# Side-chain substitutions in a nanobody against a hydrogenase maturation protease

The target is a bacterial hydrogenase maturation protease.

Target sequence: METWQLELTAQGYLHLPAALAQRYFPTDLLVVLPQADEIWLVPLRGPAAGGLLLKQRNARGDRSVLIWEALPPATPPGYRSAVWDATNGVLRMSLQPVAEETV

Starting nanobody, numbered sequentially along the chain: QVQLVESGGGLVQPGGSLRLSCAASGFTFSDYFMTWVRQAPGKGPEWIATILPDGNAIYADSTKGRFTISRDNAKNTLYLQMTSLKPEDTALYYCARTNLTFISPESLDYRGPGTQVTVSS

The two are predicted to dock like this:
């Protein structure tokens, strides 16, 4: 199963690697669905009556989006794992932080 | 003004099927995400499914495979086809317009009064 690592900043910005954004979010538009202990990122095919815009954060094409309103209070910064849910067509990110060291 | 009115609820036996409808008016229906949410007595609201303007649908894990969300833009109507109903599906079901940055039962901008579904022997 392909797993992505996304960095969540203390200010609530979520960073998406360029390869992830190009593959699953080619319009740079998405909506956010908080669901249990996950955040679902739902790609949009074009403008709708809503959505968030991914902003390029560096020359490599990494993206950033502010999702703090979808986060539980005091959600710690750090990396989170995410997997693509092909049945729903969404990226499902765990709110559980990735441990600093994995044995 | 934005109005959403649900219908099609009722009493049904376990294993049964039911189709809910939501009549929409006062906005350009085809432009919006539409969502079904349910609320059982004494519990918080639970997201069921959302259908995007392009017809793509996403489902909560609890109802995936049993419920189907659909829309008819010509009739301004949202549907929820429910099958294999269980007693734990008993709830007030309501439709909602969702067009903001977040899809959440707490962040819906307009919702209807709901239609009661009761699954009981």
């Amino acid at each position: 199963m392909e797993t992505w690592q996304l960095e969540l900043t203390a200010q609530g910005y979520l960073h998406l690697p360029a390869a992830l954004a190009q593959r699953y979010f080619p319009t740079d538009l998405l909506v956010v669905l908080p669901q249990a202990d996950e955040i679902w990122l739902v790609p949009l095919r074009g403008p709708a009556a809503g959505g968030l815009l991914l902003k390029q954060r560096n020359a490599r094409g990494d993206r950033s989006v502010l999702i703090w309103e979808a986060l539980p209070p005091a959600t710690p910064p750090g990396y989170r794992s995410a997997v693509w849910d092909a049945t729903n067509g969404v990226l499902r990110m765990s709110l559980q932080p990735v441990a600093e060291e994995t044995v | 003004q934005v109005q959403l009115v649900e219908s099609g609820g009722g009493l049904v036996q376990p294993g049964g099927s039911l189709r809910l409808s939501c009549a929409a008016s006062g906005f350009t229906f085809s432009d919006y995400f539409m969502t079904w949410v349910r609320q059982a007595p004494g519990k918080g609201p639970e997201w069921i499914a959302t259908i995007l303007p392009d017809g793509n649908a996403i489902y909560a894990d609890s109802t995936k495979g049993r419920f189907t969300i659909s829309r008819d833009n010509a009739k301004n109507t949202l549907y929820l086809q429910m099958t294999s109903l269980k007693p734990e599906d008993t709830a007030l079901y309501y439709c909602a317009r969702t067009n903001l940055t977040f899809i959440s039962p707490e962040s819906l901008d307009y919702r209807g009064p709901g239609t009661q579904v009761t699954v009981s022997s």

All structures and binding outcomes here are computed predictions, with no experiment behind them.

## Mutant 1: Thr101 to Val, Phe102 to Ile, Ser104 to Arg

The starting design is our first reference. In its CDR3 loop, Thr101 touches target Leu52, Phe102 rests on target Val32 and Glu69, and Ser104 grazes target Pro34. If these substitutions were made, binding would probably be compromised.

Val101 gains a backbone hydrogen bond to target Val32, and Arg104 bonds to the backbone of target Glu69. Ile102, however, leaves Val32, so losing the aromatic ring may outweigh both gains.

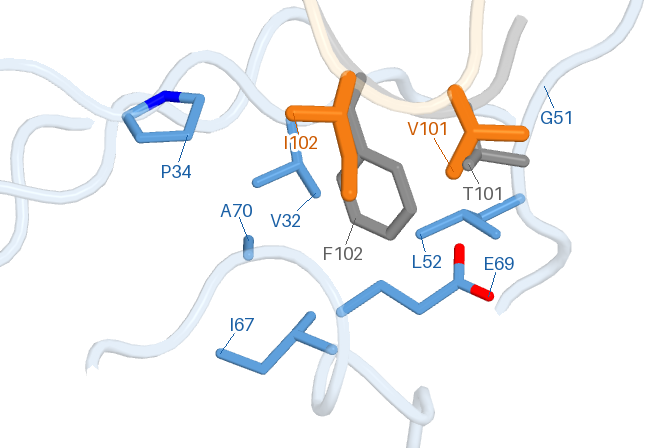
Phe102 to Ile and Thr101 to Val near target Val32, Leu52 and Glu69, with old side chains gray, new ones orange and target residues blue. Only one of the repeated predictions is pictured each time, with dashes for its possible hydrogen bonds; the text counts only contacts that most of the models share.

## Mutant 2: Tyr32 to Ile, Phe102 to Glu, Ser104 to Trp

The binder's Tyr32, in CDR1, touches target Ala49, and it changes along with Phe102 and Ser104. This set is predicted to be highly detrimental to binding.

No reliable bound arrangement emerges. One plausible cause is that Glu102 would bring negative charge close to target Glu69.

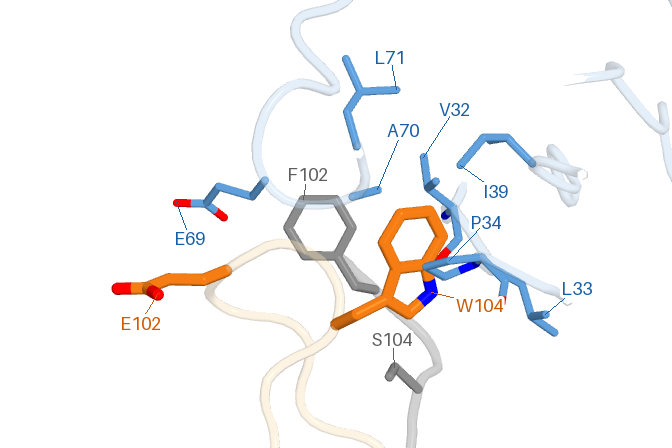
Ser104 to Trp and Phe102 to Glu, laid onto the earlier pose, near target Val32, Pro34 and Glu69.

## Mutant 3: Thr101 to Arg, Ser107 to Phe

Thr101 lies against target Leu52, while Ser107 has no steady partner. With both replaced, predicted binding improves, and this mutant becomes the reference.

Arg101 keeps that contact and adds a backbone hydrogen bond to target Val32 and a salt bridge to target Glu69. Phe107 also leans on Glu69, and Phe102 now reaches target Leu52. Surrounding the glutamate probably helps, though neither substitution is tested alone.

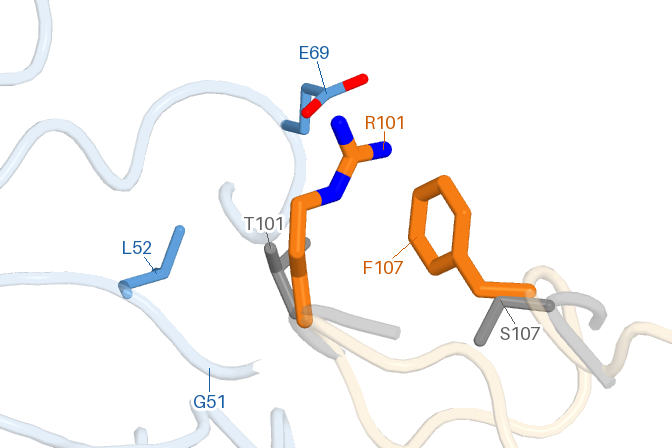
Thr101 to Arg and Ser107 to Phe near target Leu52 and Glu69.

## Mutant 4: Phe33 to Tyr, Ile58 to Val

Phe33 covers target Val31 and Leu44, and Ile58, in CDR2, meets target Asn88. Placed in the reference, the pair shifts predicted binding very unfavorably.

Tyr33 adds target Ala49 to its contacts and Val58 adds target Trp40 and Val90, but the binder's Leu100 comes away from target Ala49 and Gly50. The new hydroxyl may crowd CDR3, although the shorter Val58 could equally be responsible.

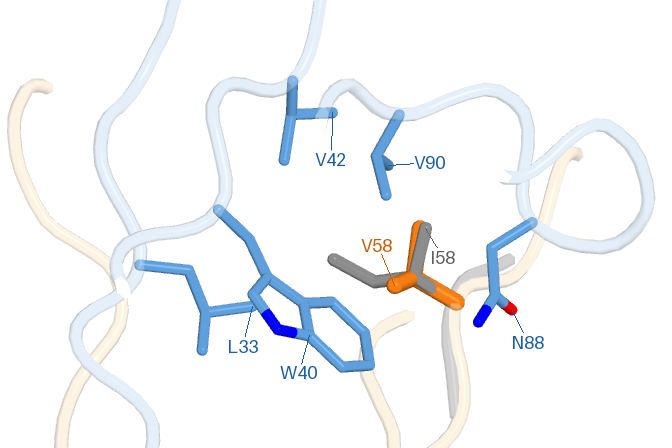
Ile58 to Val near target Trp40, Asn88 and Val90.

## Mutant 5: Leu100 to Ile, Phe102 to Arg

Leu100 lies over target Ala49 and Gly50 and bonds backbone to backbone with target Gly51. Phe102 sits among target Val32, Leu52, Glu69 and Ala70. If both were replaced, binding would probably be badly compromised.

Ile100 loses the backbone bond, Arg102 only brushes Glu69, and neighboring Arg101 lets go of Val32 and Leu52. A charged group seems poorly suited to this largely nonpolar site.

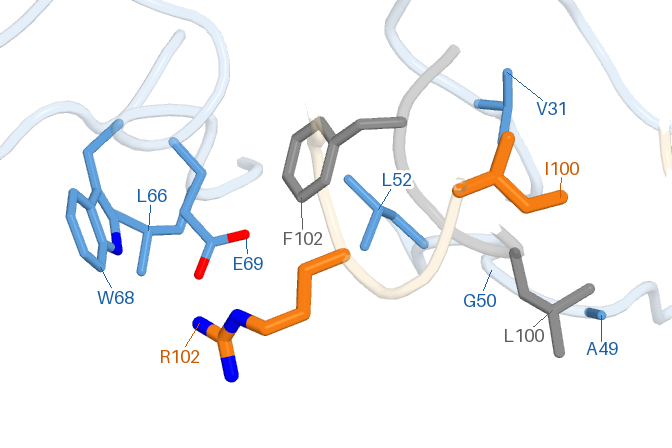
Leu100 to Ile and Phe102 to Arg near target Ala49, Leu52 and Glu69.

## Mutant 6: Asp54 to Thr, Ile58 to Phe

In CDR2, Asp54 forms a salt bridge with target Arg45, and Ile58 touches target Asn88. The substitutions are predicted to be severely detrimental to binding.

The binder cannot be placed with confidence. Threonine cannot supply the salt bridge and phenylalanine may be too bulky, but both explanations are conjecture.

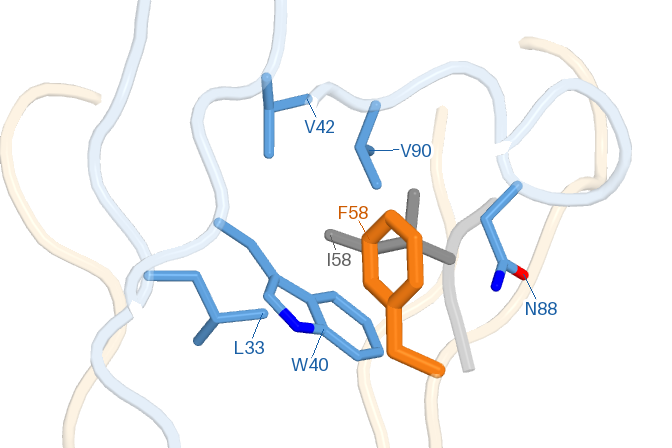
Ile58 to Phe near target Leu33, Trp40 and Asn88.

## Mutant 7: Asn56 to Arg

Asn56, also in CDR2, makes no lasting contact with the target. With arginine here, modelled binding improves, and the substitution is carried forward.

Arg56 hydrogen-bonds to the backbone of target Pro43 and lies against target Arg45. Its long reach apparently gains more than the neighboring positive charges cost.

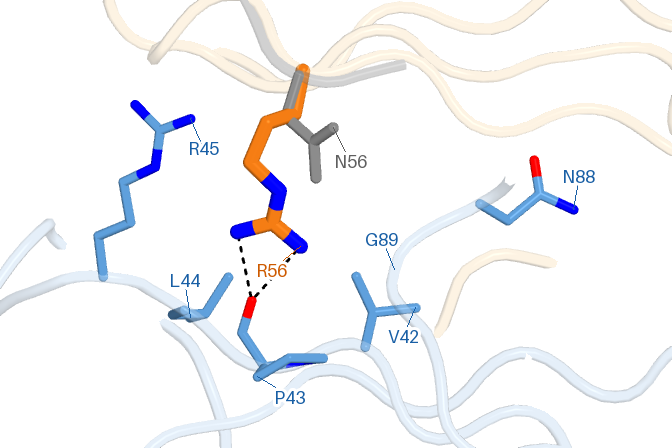
Asn56 to Arg near target Pro43 and Arg45.

## Mutant 8: Asp54 to Trp

Asp54 both touches target Arg45 and pairs with its charge. Tryptophan, placed in the reference, shifts predicted binding unfavorably.

Trp54 still rests on Arg45, but the salt bridge is gone. This single substitution suggests that charge matters more here than a broad contact surface.

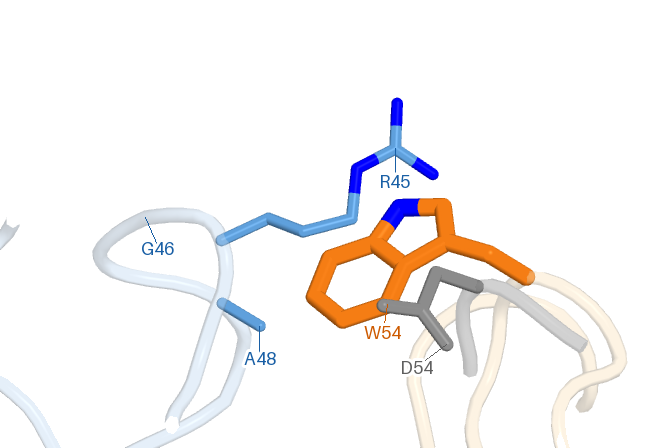
Asp54 to Trp near target Arg45.

## Mutant 9: Ile58 to His

In the current reference, Ile58 contacts target Leu33 and Asn88. If it became histidine, binding would probably be greatly weakened.

His58 touches target Val42 instead. Neighboring Tyr59 loses its backbone hydrogen bond to target Asn88, and Asp54 no longer presses against target Arg45. The polar ring seems to disturb how CDR2 is seated.

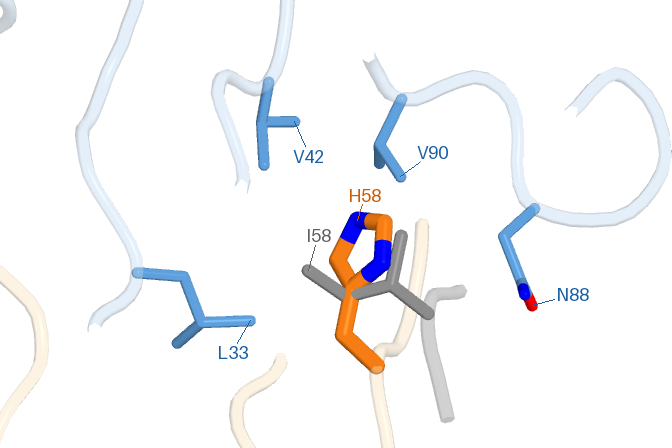
Ile58 to His near target Leu33, Val42 and Asn88.

## Mutant 10: Asp54 to Gln, Leu100 to Glu, Arg101 to Tyr

Asp54 and Arg101 form salt bridges with target Arg45 and Glu69, respectively, and Leu100 covers target Ala49 and Gly50. The combination is predicted to be very harmful to binding.

Both bridges disappear. Tyr101 retains its backbone bond and still touches target Leu52, while Glu100 keeps only its backbone bond. The lost charge pairs are a likely cause, but the three effects cannot be separated.

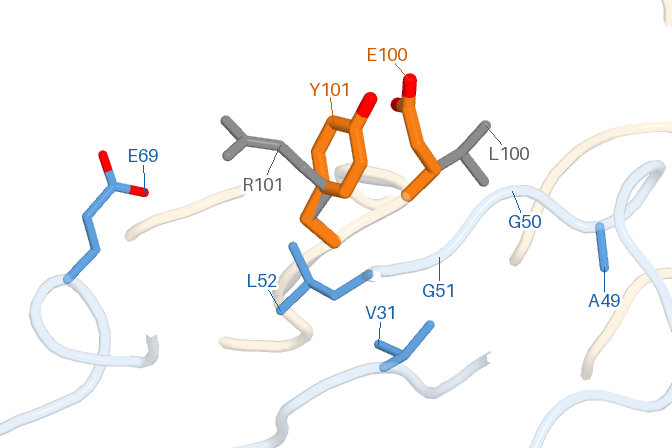
Arg101 to Tyr and Leu100 to Glu near target Gly51, Leu52 and Glu69.

## Mutant 11: Arg56 to Ser, Tyr59 to Gly, Phe107 to Ile

Arg56 engages target Pro43 and Arg45, Tyr59 bonds to target Asn88, and Phe107 leans on target Glu69. With all three made smaller, computed binding worsens sharply.

Ser56 and Ile107 find no steady partners, which probably explains much of the loss. Gly59 keeps the bond, which uses the backbone, although glycine may loosen the chain.

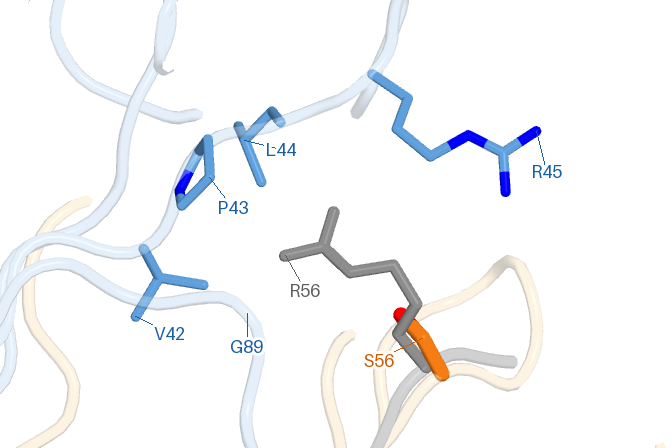
Arg56 to Ser near target Pro43 and Arg45.

## Mutant 12: Arg101 to Leu, Phe102 to Leu

Arg101 and Phe102 both engage target Val32, Leu52 and Glu69. Two leucines in their place shift predicted binding unfavorably.

Leu101 makes only glancing contacts, Leu102 retains just Val32, and Leu100 loses its backbone bond to target Gly51. Nonpolar character alone seems insufficient to hold this loop against the target.

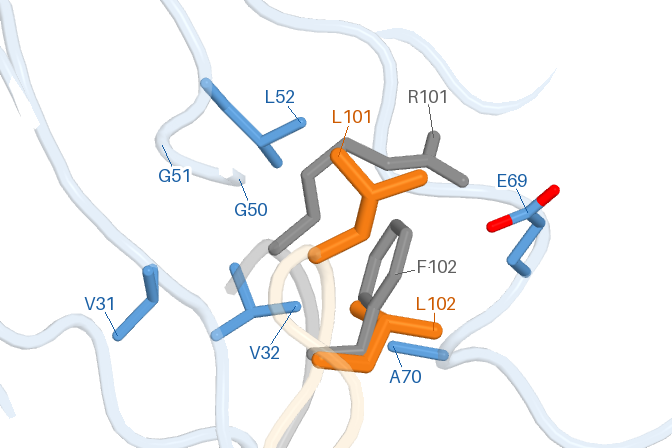
Phe102 to Leu and Arg101 to Leu near target Val32, Leu52 and Glu69.

## Mutant 13: Leu100 to Phe, Phe102 to Tyr

Leu100 follows the target loop from Ala49 to Gly51, and Phe102 occupies the site beside target Glu69. If these substitutions were made, binding would probably be about the same, so the reference stays.

Both new rings preserve the old contacts. Tyr102 adds a hydrogen bond to Glu69 while Arg101 loses its salt bridge there, and the two changes may offset each other.

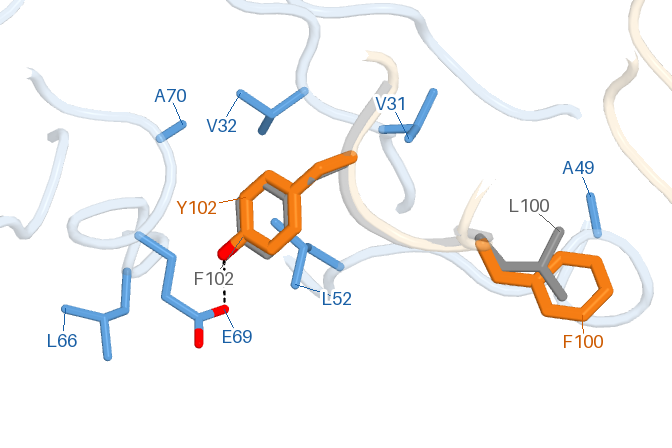
Phe102 to Tyr and Leu100 to Phe near target Ala49, Leu52 and Glu69.

## Mutant 14: Ile58 to Asn

Ile58 presents a branched hydrocarbon to target Leu33 and Asn88. Asparagine in its place is predicted to be strongly detrimental to binding.

There is no dependable complex to inspect. Since asparagine is roughly similar in size but polar, the result suggests a need for nonpolar contact here.

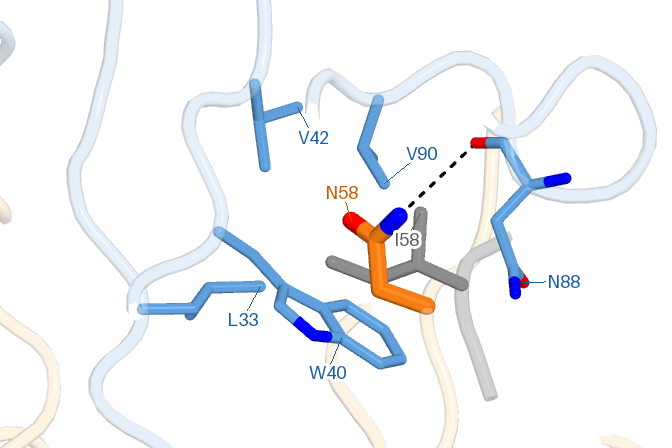
Ile58 to Asn near target Leu33, Val42 and Asn88.

## Mutant 15: Ile103 to Val

Ile103, in CDR3, touches target Val31 and Leu33 and bonds to the backbone of Val32 between them. With the side chain one carbon shorter, predicted binding worsens.

Val103 merely skims Val32, and Phe107 and Asp54 also lose packing contacts. The full isoleucine probably holds the two backbones in position for bonding.

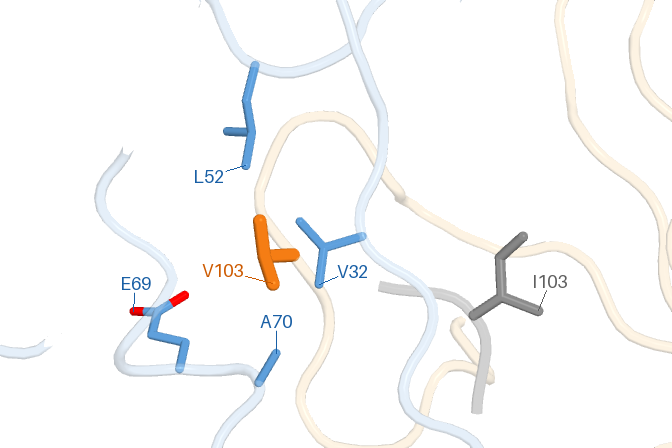
Ile103 to Val near target Val32 and Glu69, with the old binder laid onto the new pose.

## Mutant 16: Leu100 to Asp, Phe102 to Arg, Ile103 to Leu

Leu100 covers target Ala49 and Gly50, while Phe102 and Ile103 together grip target Val31 to Leu33. Placed in the reference, these substitutions shift modelled binding steeply downward.

Arg102 takes over the salt bridge to target Glu69 from Arg101, and Leu103 still makes nonpolar contacts. Yet binder positions 100, 101 and 103 all lose their backbone bonds, suggesting that the loop has slipped.

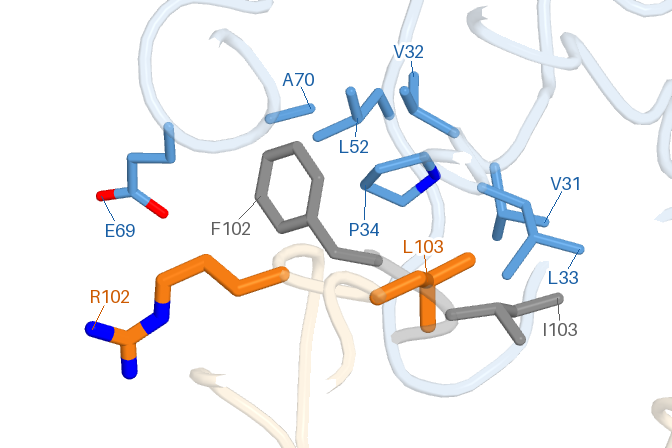
Ile103 to Leu and Phe102 to Arg near target Val31, Leu33 and Glu69.

## Mutant 17: Phe33 to Met, Ala57 to Thr, Leu100 to Glu

Phe33 touches target Val31 and Leu44, Ala57 grazes target Asn88, and Leu100 lies on target Ala49 and Gly50. If all three were changed, binding would probably improve, and this mutant becomes the reference.

Met33 keeps only Val31, Thr57 remains marginal, and Glu100 retains just the backbone bond to target Gly51. The binder's Pro53 newly meets target Ala49, but the contacts do not clearly explain the gain. Glu100 also appears in mutant 10, a warning against judging one substitution from a combination.

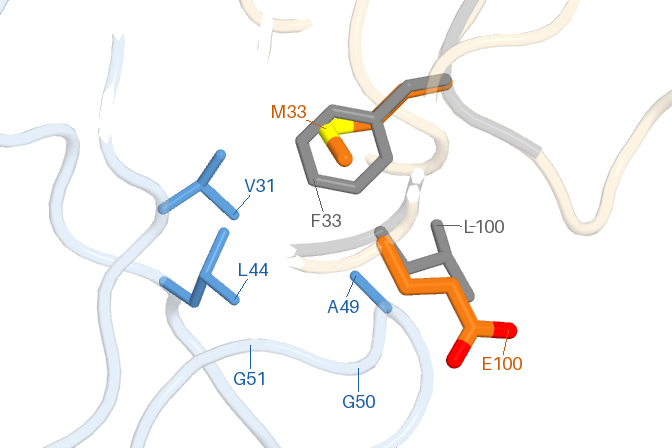
Leu100 to Glu and Phe33 to Met near target Val31, Ala49 and Gly51.

## Mutant 18: Leu52 to Phe, Ile103 to Asn, Phe107 to Leu

The binder's Leu52 scarcely reaches target Val42 and Leu44, Ile103 holds target Val31 to Leu33, and Phe107 meets target Glu69. This set is predicted to damage binding severely.

Phe52 makes firmer contact, but Asn103 only brushes target Pro34, Leu107 has no steady partner, and Arg56 leaves target Arg45. Losing the isoleucine probably contributes, given mutant 15.

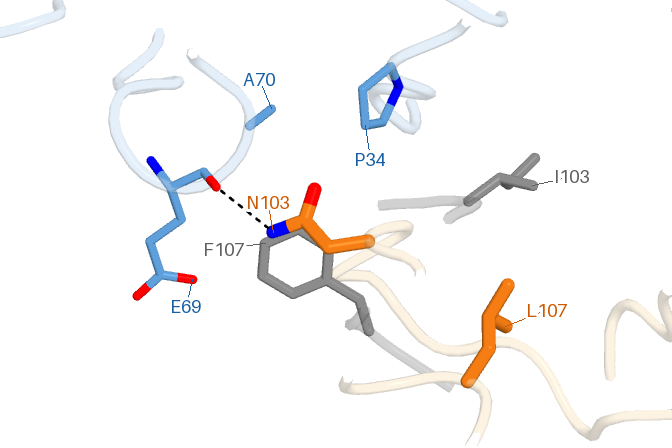
Ile103 to Asn and Phe107 to Leu near target Pro34 and Glu69, with the old binder laid onto the new pose.

## Mutant 19: Glu100 to Arg, Phe102 to Tyr

Glu100 offers a backbone bond to target Gly51, and Phe102 sits among target Val32, Leu52, Glu69 and Ala70. With both replaced, predicted binding holds, and the reference is kept.

The old contacts survive. Arg100 adds hydrogen bonds to the backbone of target Ala48 and Ala49, and Tyr102 adds one to Glu69. Such bonds may gain little because they replace bonds to water.

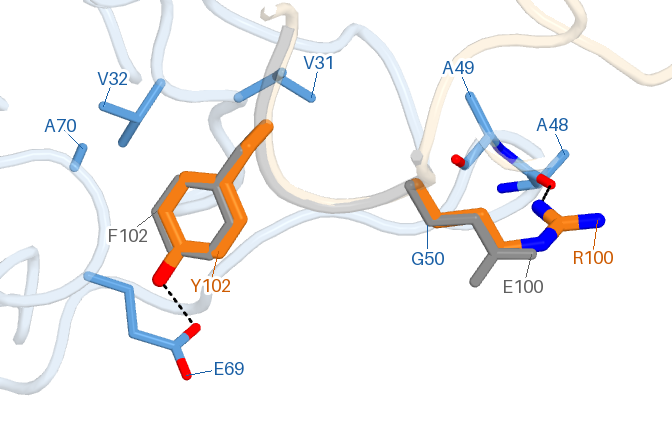
Phe102 to Tyr and Glu100 to Arg near target Ala48, Ala49 and Glu69.

## The best design and what the target wants

Mutant 17 is the best design, with a confidently modelled interface and far better predicted binding than the start. It carries Phe33 to Met, Asn56 to Arg, Ala57 to Thr, Leu100 to Glu, Thr101 to Arg and Ser107 to Phe.

Final sequence: QVQLVESGGGLVQPGGSLRLSCAASGFTFSDYMMTWVRQAPGKGPEWIATILPDGRTIYADSTKGRFTISRDNAKNTLYLQMTSLKPEDTALYYCARTNERFISPEFLDYRGPGTQVTVSS

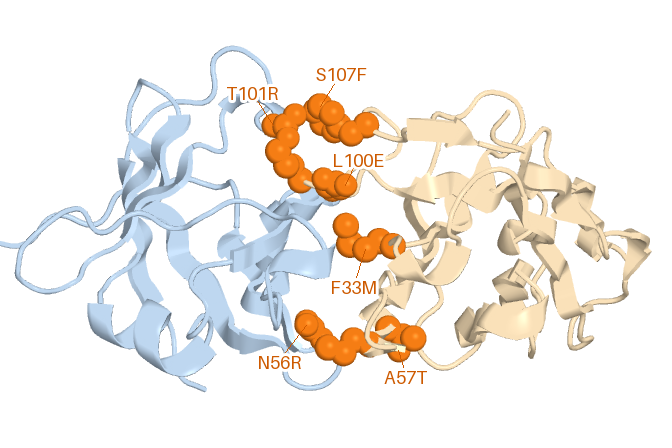
The final complex, with the target pale blue, the binder pale orange and side chains that differ from the start as orange spheres.

The predictions favor a CDR3 whose backbone bonds to target Val32 and Gly51, supported by isoleucine at binder position 103 and an aromatic ring, Phe or Tyr, at 102. Arg101 and Phe107 are favored together around target Glu69. Position 100 appears permissive: Leu, Phe, Glu and Arg all occur in designs that fare well, each keeping the backbone bond.

In CDR2, the predictions favor Asp54 opposite target Arg45, Arg56 reaching the backbone of target Pro43, and Ile58 beside target Asn88. Every mutant that replaces Ile58 fares far worse. Elsewhere, Met33 supplies nonpolar contact with target Val31. In the framework, Trp47 rests on target Leu33, Gln35 and Trp40, and Asp61 pairs with target Arg92, though neither is tested by substitution.

The predictions argue against polar residues at binder position 58, charged or aliphatic residues at 102, shortening Ile103, and removing the charge at 54. Above all, they disfavor new side-chain contacts that come at the expense of the existing backbone hydrogen bonds.